# Mutating a minibinder against a GIY-YIG domain-containing protein

A lone tryptophan sits in a loop of an arginine-rich site on the target, a GIY-YIG domain-containing protein from Pseudomonadota. An 83-residue minibinder faces this site with its third and fourth helices. All structures and binding effects described here are computed predictions, not experimental measurements.

Target sequence: MGAWPEPGQWCLYLIECANGAWYAGITNHLRRRYDAHASGRGARYTRANPPSRLVGWRPFADRASASRAEAAIKKLDRSRKLRFLELPENRGAPTGNPT

Starting binder: QGFYEYLEKLKKDPEYKEFAERAEKIVKRFERELKHGNKEELEELAIDELSDLIDEHNAKLGKLSDLLYEARNLALDEVFDNQ

A model of the two together, with the target as the first chain:
Amino acid sequence: MGAWPEPGQWCLYLIECANGAWYAGITNHLRRRYDAHASGRGARYTRANPPSRLVGWRPFADRASASRAEAAIKKLDRSRKLRFLELPENRGAPTGNPT
Amino acid sequence: QGFYEYLEKLKKDPEYKEFAERAEKIVKRFERELKHGNKEELEELAIDELSDLIDEHNAKLGKLSDLLYEARNLALDEVFDNQ
């Protein structure tokens, strides 16, 4: 696991939830955002399906670029999501999701 | 200005009307809360609430909609970048 991004750094992130699904989001405080998901104070989806791990993240220059990237990554299957975050494909072992 | 104009377009499409109405209520609430709240904290909360709305609506459509992400980006610009 690499270091967390500095506070204020916009990023797109991908977490794996307890049900095996991946949840994508954006933030400029990833550690705080992840802790919120883990403590049940995050998005409704992750309150129902708590995070099990951070799959990865990628920095972006601002909120608008991160937001466009979020829309883009949500269209991709898992192997392409890992590629989009610049992560090795073997880390995204199949979970039955390209839907 | 941009966000509300975009909402009027979405309200004309039956698939997006409910989203547009609910998004408008959320944005107006955050515009009010920002007057006396912490901007960074409120921005994170607005991202969460609008993401939840988008995810719920996309599930109803059975497909991802770029229009909803565009609407969120415009909403966040309107509230947090036009200060």

Target residues are labelled as such; all others belong to the binder.

## 1. D77->S

D77, in helix 4, forms a salt bridge with target R63. Given D77->S, the model expects greatly diminished binding relative to the start. No reliable complex emerges, probably because serine cannot supply the negative charge that pairs with the arginine.

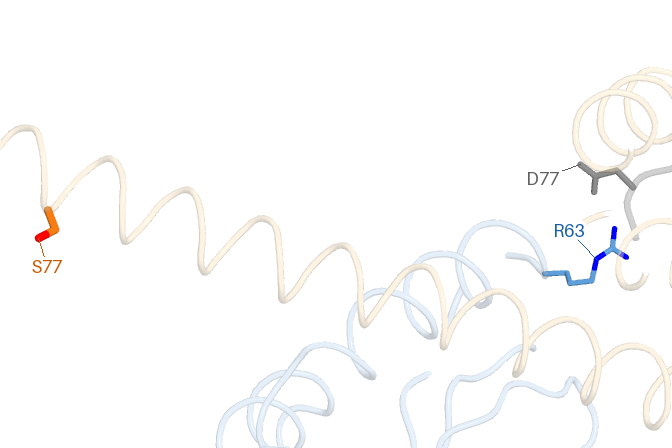
D77->S near target R63, overlaid on the earlier pose, with the old side chain gray, the new one orange and target residues blue. The close-ups each come from a single predicted structure, whose polar contacts are dashed; the discussion ignores those that don't recur across predictions.

## 2. Y69->A

Y69, in helix 4, rests against target E70, A71 and K74 and hydrogen-bonds to that lysine. With Y69->A in place, predicted binding is much weaker than for the start. The binder's placement becomes uncertain, suggesting that a methyl group cannot replace the ring's broad contact.

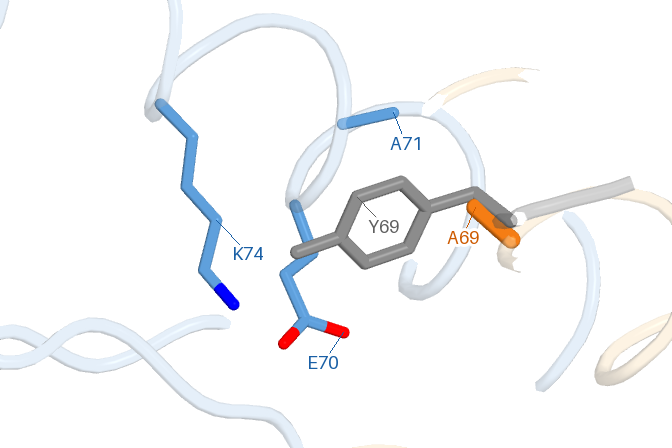
Y69->A, overlaid on the earlier pose, with target E70, A71 and K74.

## 3. E43->Y and L64->P

E43, in helix 3, touches target W10 and pairs with target R63, while loop residue L64 lies against target K74 and K75. For this variant, we expect much stronger binding than the start's, making it the best design so far.

Y43 keeps the tryptophan contact and hydrogen-bonds to target R63, and P64 retains both lysines. R72 now reaches target I26, and N73 gains hydrogen bonds to target R63. Aromatic packing or a stiffer loop could help, but the effects cannot be separated.

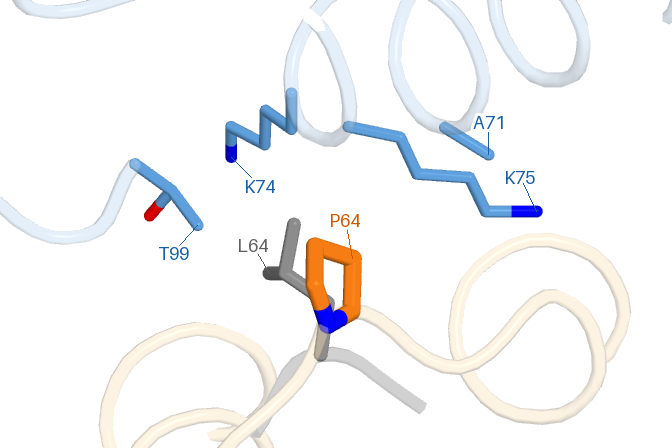
L64->P with target A71, K74 and K75.

## 4. Y43->E, D52->E, Y69->A and R72->K

Y43 meets target W10 and R63, and D52, in helix 3, touches target A43 and R44. Y69 covers target E70, A71 and K74, while R72, in helix 4, contacts target I26, S67 and E70. Given these mutations, the model expects diminished binding relative to design 3.

E43 regains its salt bridge and E52 preserves the aspartate's contacts, but A69 only grazes target A71 and K72 keeps only target E70. The losses at 69 and 72 are the likeliest causes.

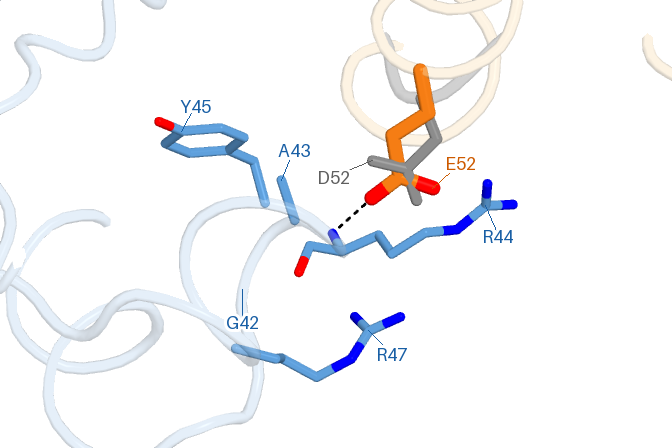
D52->E with target G42, A43, R44 and Y45.

## 5. P64->V

P64 sits against target K74 and K75. With P64->V in place, predicted binding is stronger than for design 3, and this becomes the best design so far. Valine keeps both lysines and adds target A71, so its branched, nonpolar side chain may fit this patch more fully. Elsewhere, E40 settles against target R32 and D52 leaves target A43.

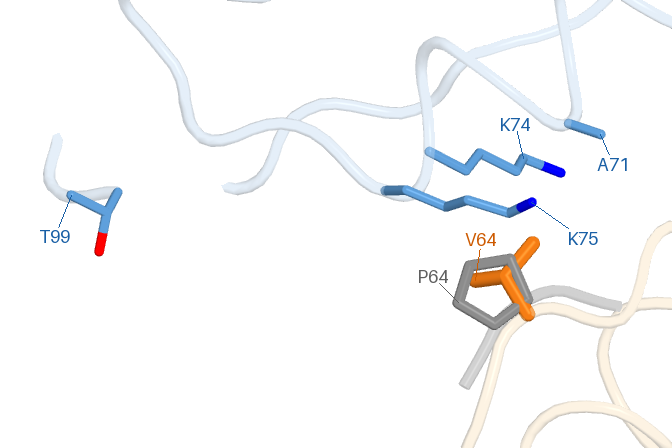
P64->V with target A71, K74 and K75.

## 6. N73->H

N73, in helix 4, hydrogen-bonds to target R63 and touches target A64. For the N73->H variant, we expect binding on par with that of design 5, which is retained. Histidine makes the same contacts, plausibly because it too can donate and accept hydrogen bonds.

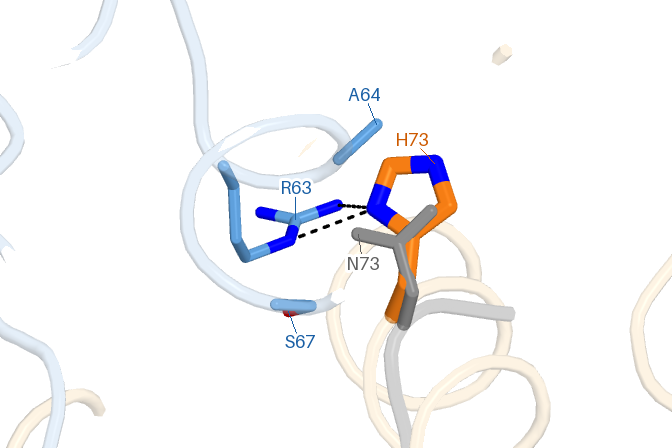
N73->H with target R63, A64 and S67.

## 7. E44->S, S51->E, Y69->G and D77->E

In helix 3, E44 pairs with target R32 and R33, and S51 brushes target Y23. Y69 lies on target E70, A71 and K74, and D77 pairs with target R63. Given these mutations, the model expects greatly diminished binding relative to design 5.

No dependable arrangement is found. Losing the tyrosine ring may be enough, as in design 2, although removing an acid and placing glycine in a helix could add to the cost.

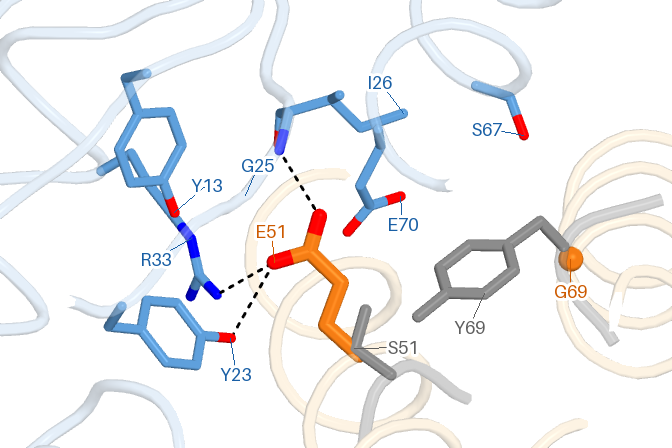
Y69->G and S51->E with target Y23, I26, R33, S67 and E70.

## 8. L76->Y

L76, in helix 4, leans on target R63. With L76->Y in place, predicted binding is much weaker than for design 5. Tyrosine still touches that arginine, but Y43 loses its hydrogen bond to it and N73 its backbone hydrogen bond. Y69 also stops packing against target K74. The larger ring may disturb the surrounding fit.

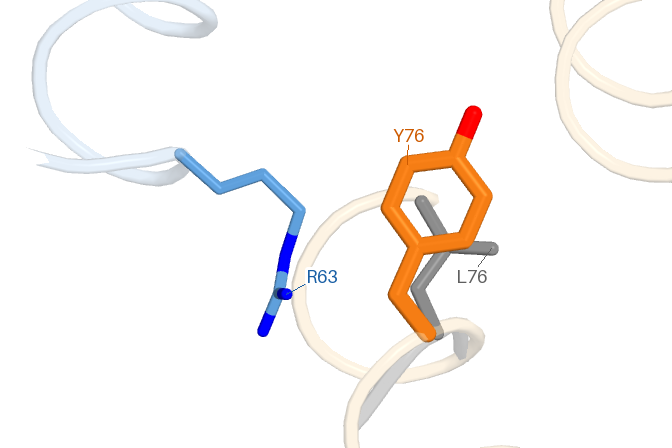
L76->Y with target R63.

## 9. E56->G and R72->E

E56, in helix 3, pairs with target R44. R72 touches target I26, hydrogen-bonds to target S67 and forms a salt bridge with target E70. For this variant, we expect much weaker binding than design 5's.

The model cannot place the binder with confidence. Repulsion between E72 and target E70 is a plausible cause, though G56 also removes a charge pair and may loosen its helix.

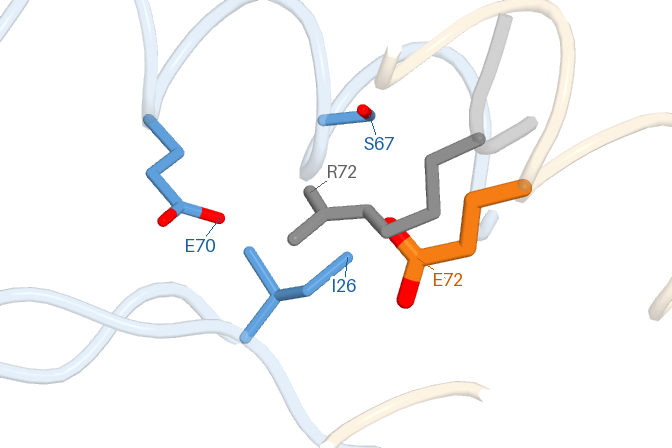
R72->E, overlaid on the earlier pose, with target I26, S67 and E70.

## 10. R72->K

R72 spans target I26, S67 and E70. Given R72->K alone, the model expects diminished binding relative to design 5. Lysine preserves the salt bridge but loses the other contacts. Positive charge thus seems to be only part of the role, with arginine's flat guanidinium group adding reach and hydrogen bonding.

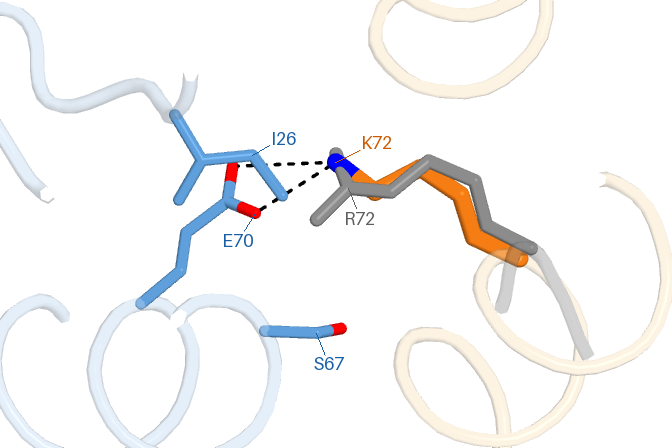
R72->K with target I26, S67 and E70.

## 11. Y69->S

Y69 lies across target E70, A71 and K74. With Y69->S in place, predicted binding is much weaker than for design 5. Serine only skims target S67 and A71. A hydroxyl is apparently insufficient without the ring that extends it and covers the target helix.

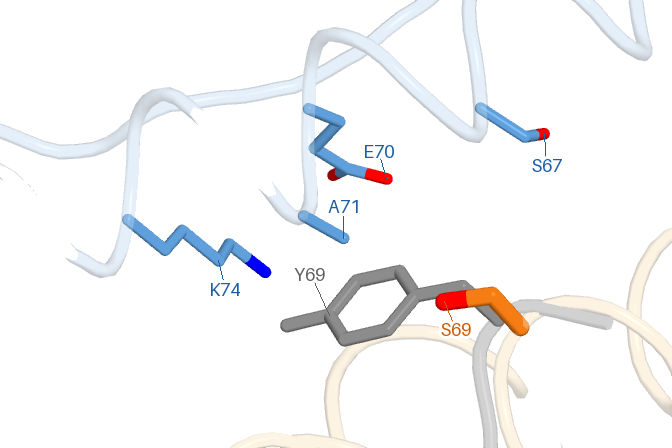
Y69->S with target S67, E70, A71 and K74.

## 12. E40->Q and D66->R

E40, in helix 3, pairs with target R32, and D66, in helix 4, with target K75. For this variant, we expect weaker binding than design 5's. Q40 hydrogen-bonds to target N28 instead, and R66 finds no lasting partner. Either mutation could reduce the charge match with this basic surface.

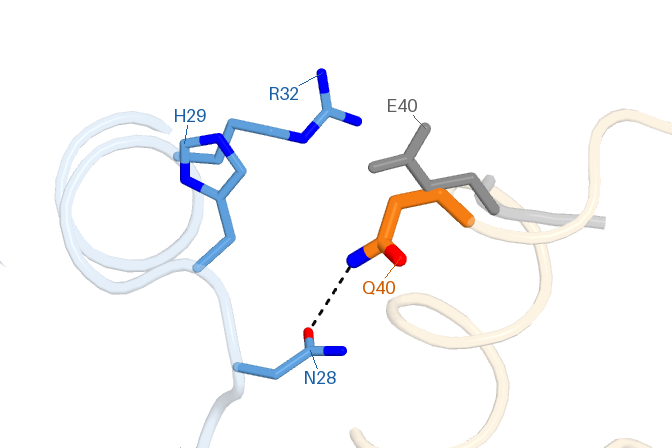
E40->Q with target N28, H29 and R32.

## 13. N73->A and D77->S

N73 and D77 both engage target R63, and N73 also touches target A64. Given these mutations, the model expects greatly diminished binding relative to design 5. A73 retains only target A64, S77 scarcely reaches target R63, and R72 loses its hydrogen bond to target S67. Design 1 suggests that D77->S could explain much of the decline.

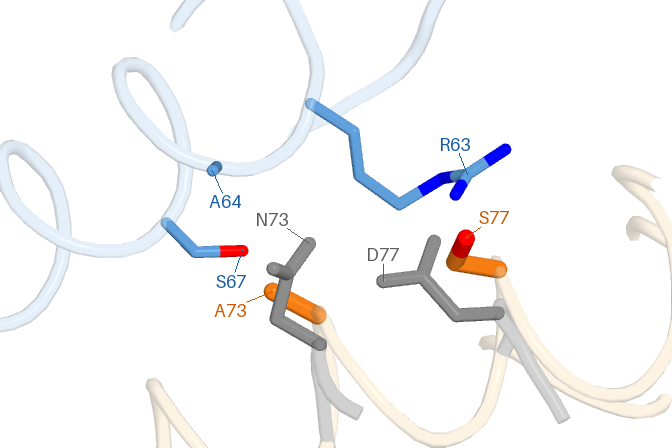
N73->A and D77->S with target R63, A64 and S67.

## 14. Y69->W and N73->Y

Y69 contacts target E70, A71 and K74, while N73, a helical turn away, contacts target R63 and A64. With both mutations in place, predicted binding is much weaker than for design 5. No convincing complex forms. The enlarged side chains may crowd the target helix, though neither is tested alone.

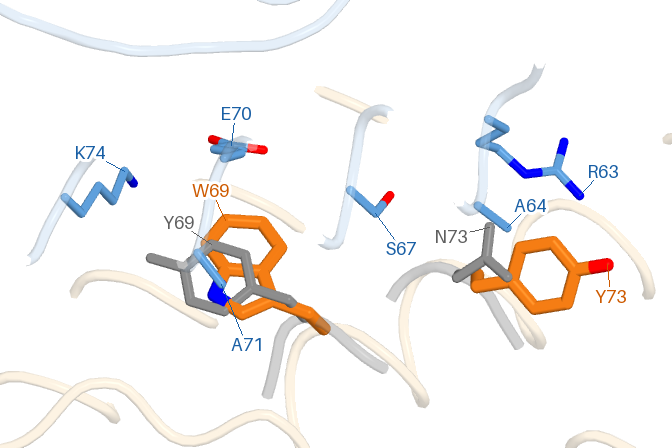
Y69->W and N73->Y with target R63, A64, S67, E70, A71 and K74.

## 15. I47->V

I47, in helix 3, makes only light contact with target W10 and I26. For the I47->V variant, we expect much weaker binding than design 5's. Valine brushes only target I26, and N73 loses its hydrogen bonds to target R63. The shorter side chain may shift how the binder sits, but the local contacts do not explain so large an effect.

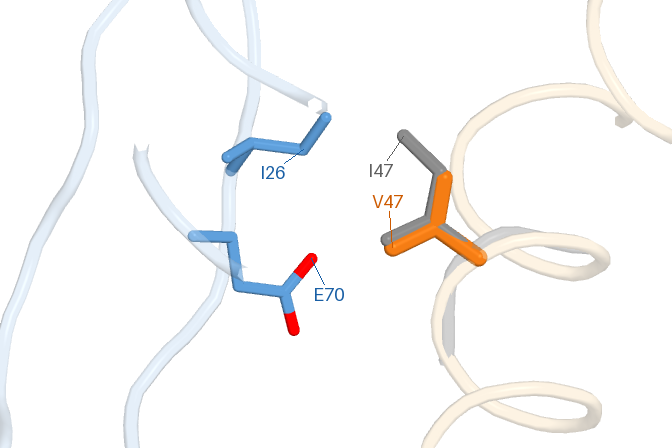
I47->V with target I26 and E70, the old binder overlaid on the new pose.

## 16. Y43->E, L68->A, N73->V and E78->K

Y43 contacts target W10 and R63, and N73 contacts target R63 and A64. L68 and E78, in helix 4, have no persistent target partner. Given these mutations, the model expects improved binding relative to design 5, and all are kept.

E43 restores its salt bridge with target R63, V73 rests against target A64 and R68, and A68 and K78 stay without steady contacts. Binder E70 now pairs with target R68, and L76 gains a backbone hydrogen bond to target R63. Y69 gains a hydrogen bond to target E70 but stops packing against target K74. Engaging target R68 may explain the improvement, although no single mutation can be credited.

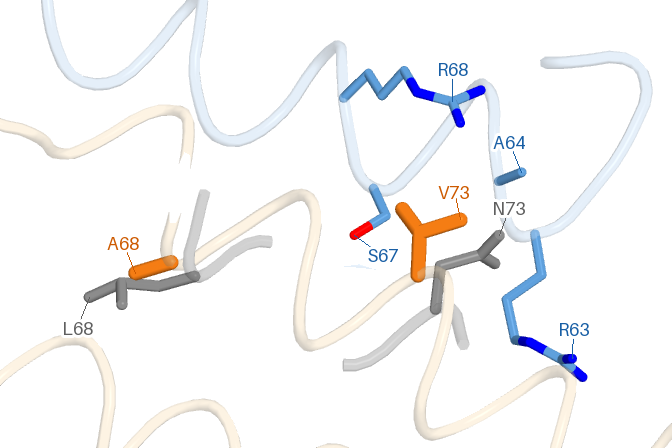
N73->V and L68->A with target R63, A64, S67 and R68.

## What the predictions favor

Design 16 is the best overall, with much stronger predicted binding than the start and a confidently modelled interface. Its net mutations are L64->V, L68->A, N73->V and E78->K.

Final binder: QGFYEYLEKLKKDPEYKEFAERAEKIVKRFERELKHGNKEELEELAIDELSDLIDEHNAKLGKVSDLAYEARVLALDKVFDNQ

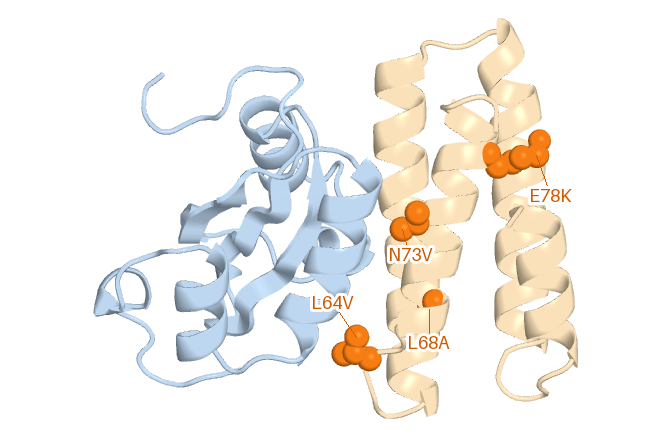
The final complex, with the target pale blue, the binder pale orange and side chains that differ from the start as orange spheres.

The predictions favor an acidic face matched to the target's basic residues. E43, D77 and D81 surround target R63, E44 and D48 meet the target's R32/R33 pair, and D55, D66 and binder E70 pair with target K74, K75 and R68, respectively. The exception is position 72, which faces target E70 and favors arginine over lysine.

Among these charges, the model prefers closely fitted side chains: tyrosine at 69 across the target helix, isoleucine at 47 beside target W10, leucine at 76 against target R63 and valine at 64 by target A71. Position 73 accommodates asparagine, histidine or, in the final combination, valine. The changes to avoid are shrinking 47 or 69, enlarging 76 and removing the acid at 77. Combined mutations also argue against reversing the charge at 66 or 72, or enlarging 69 and 73 together.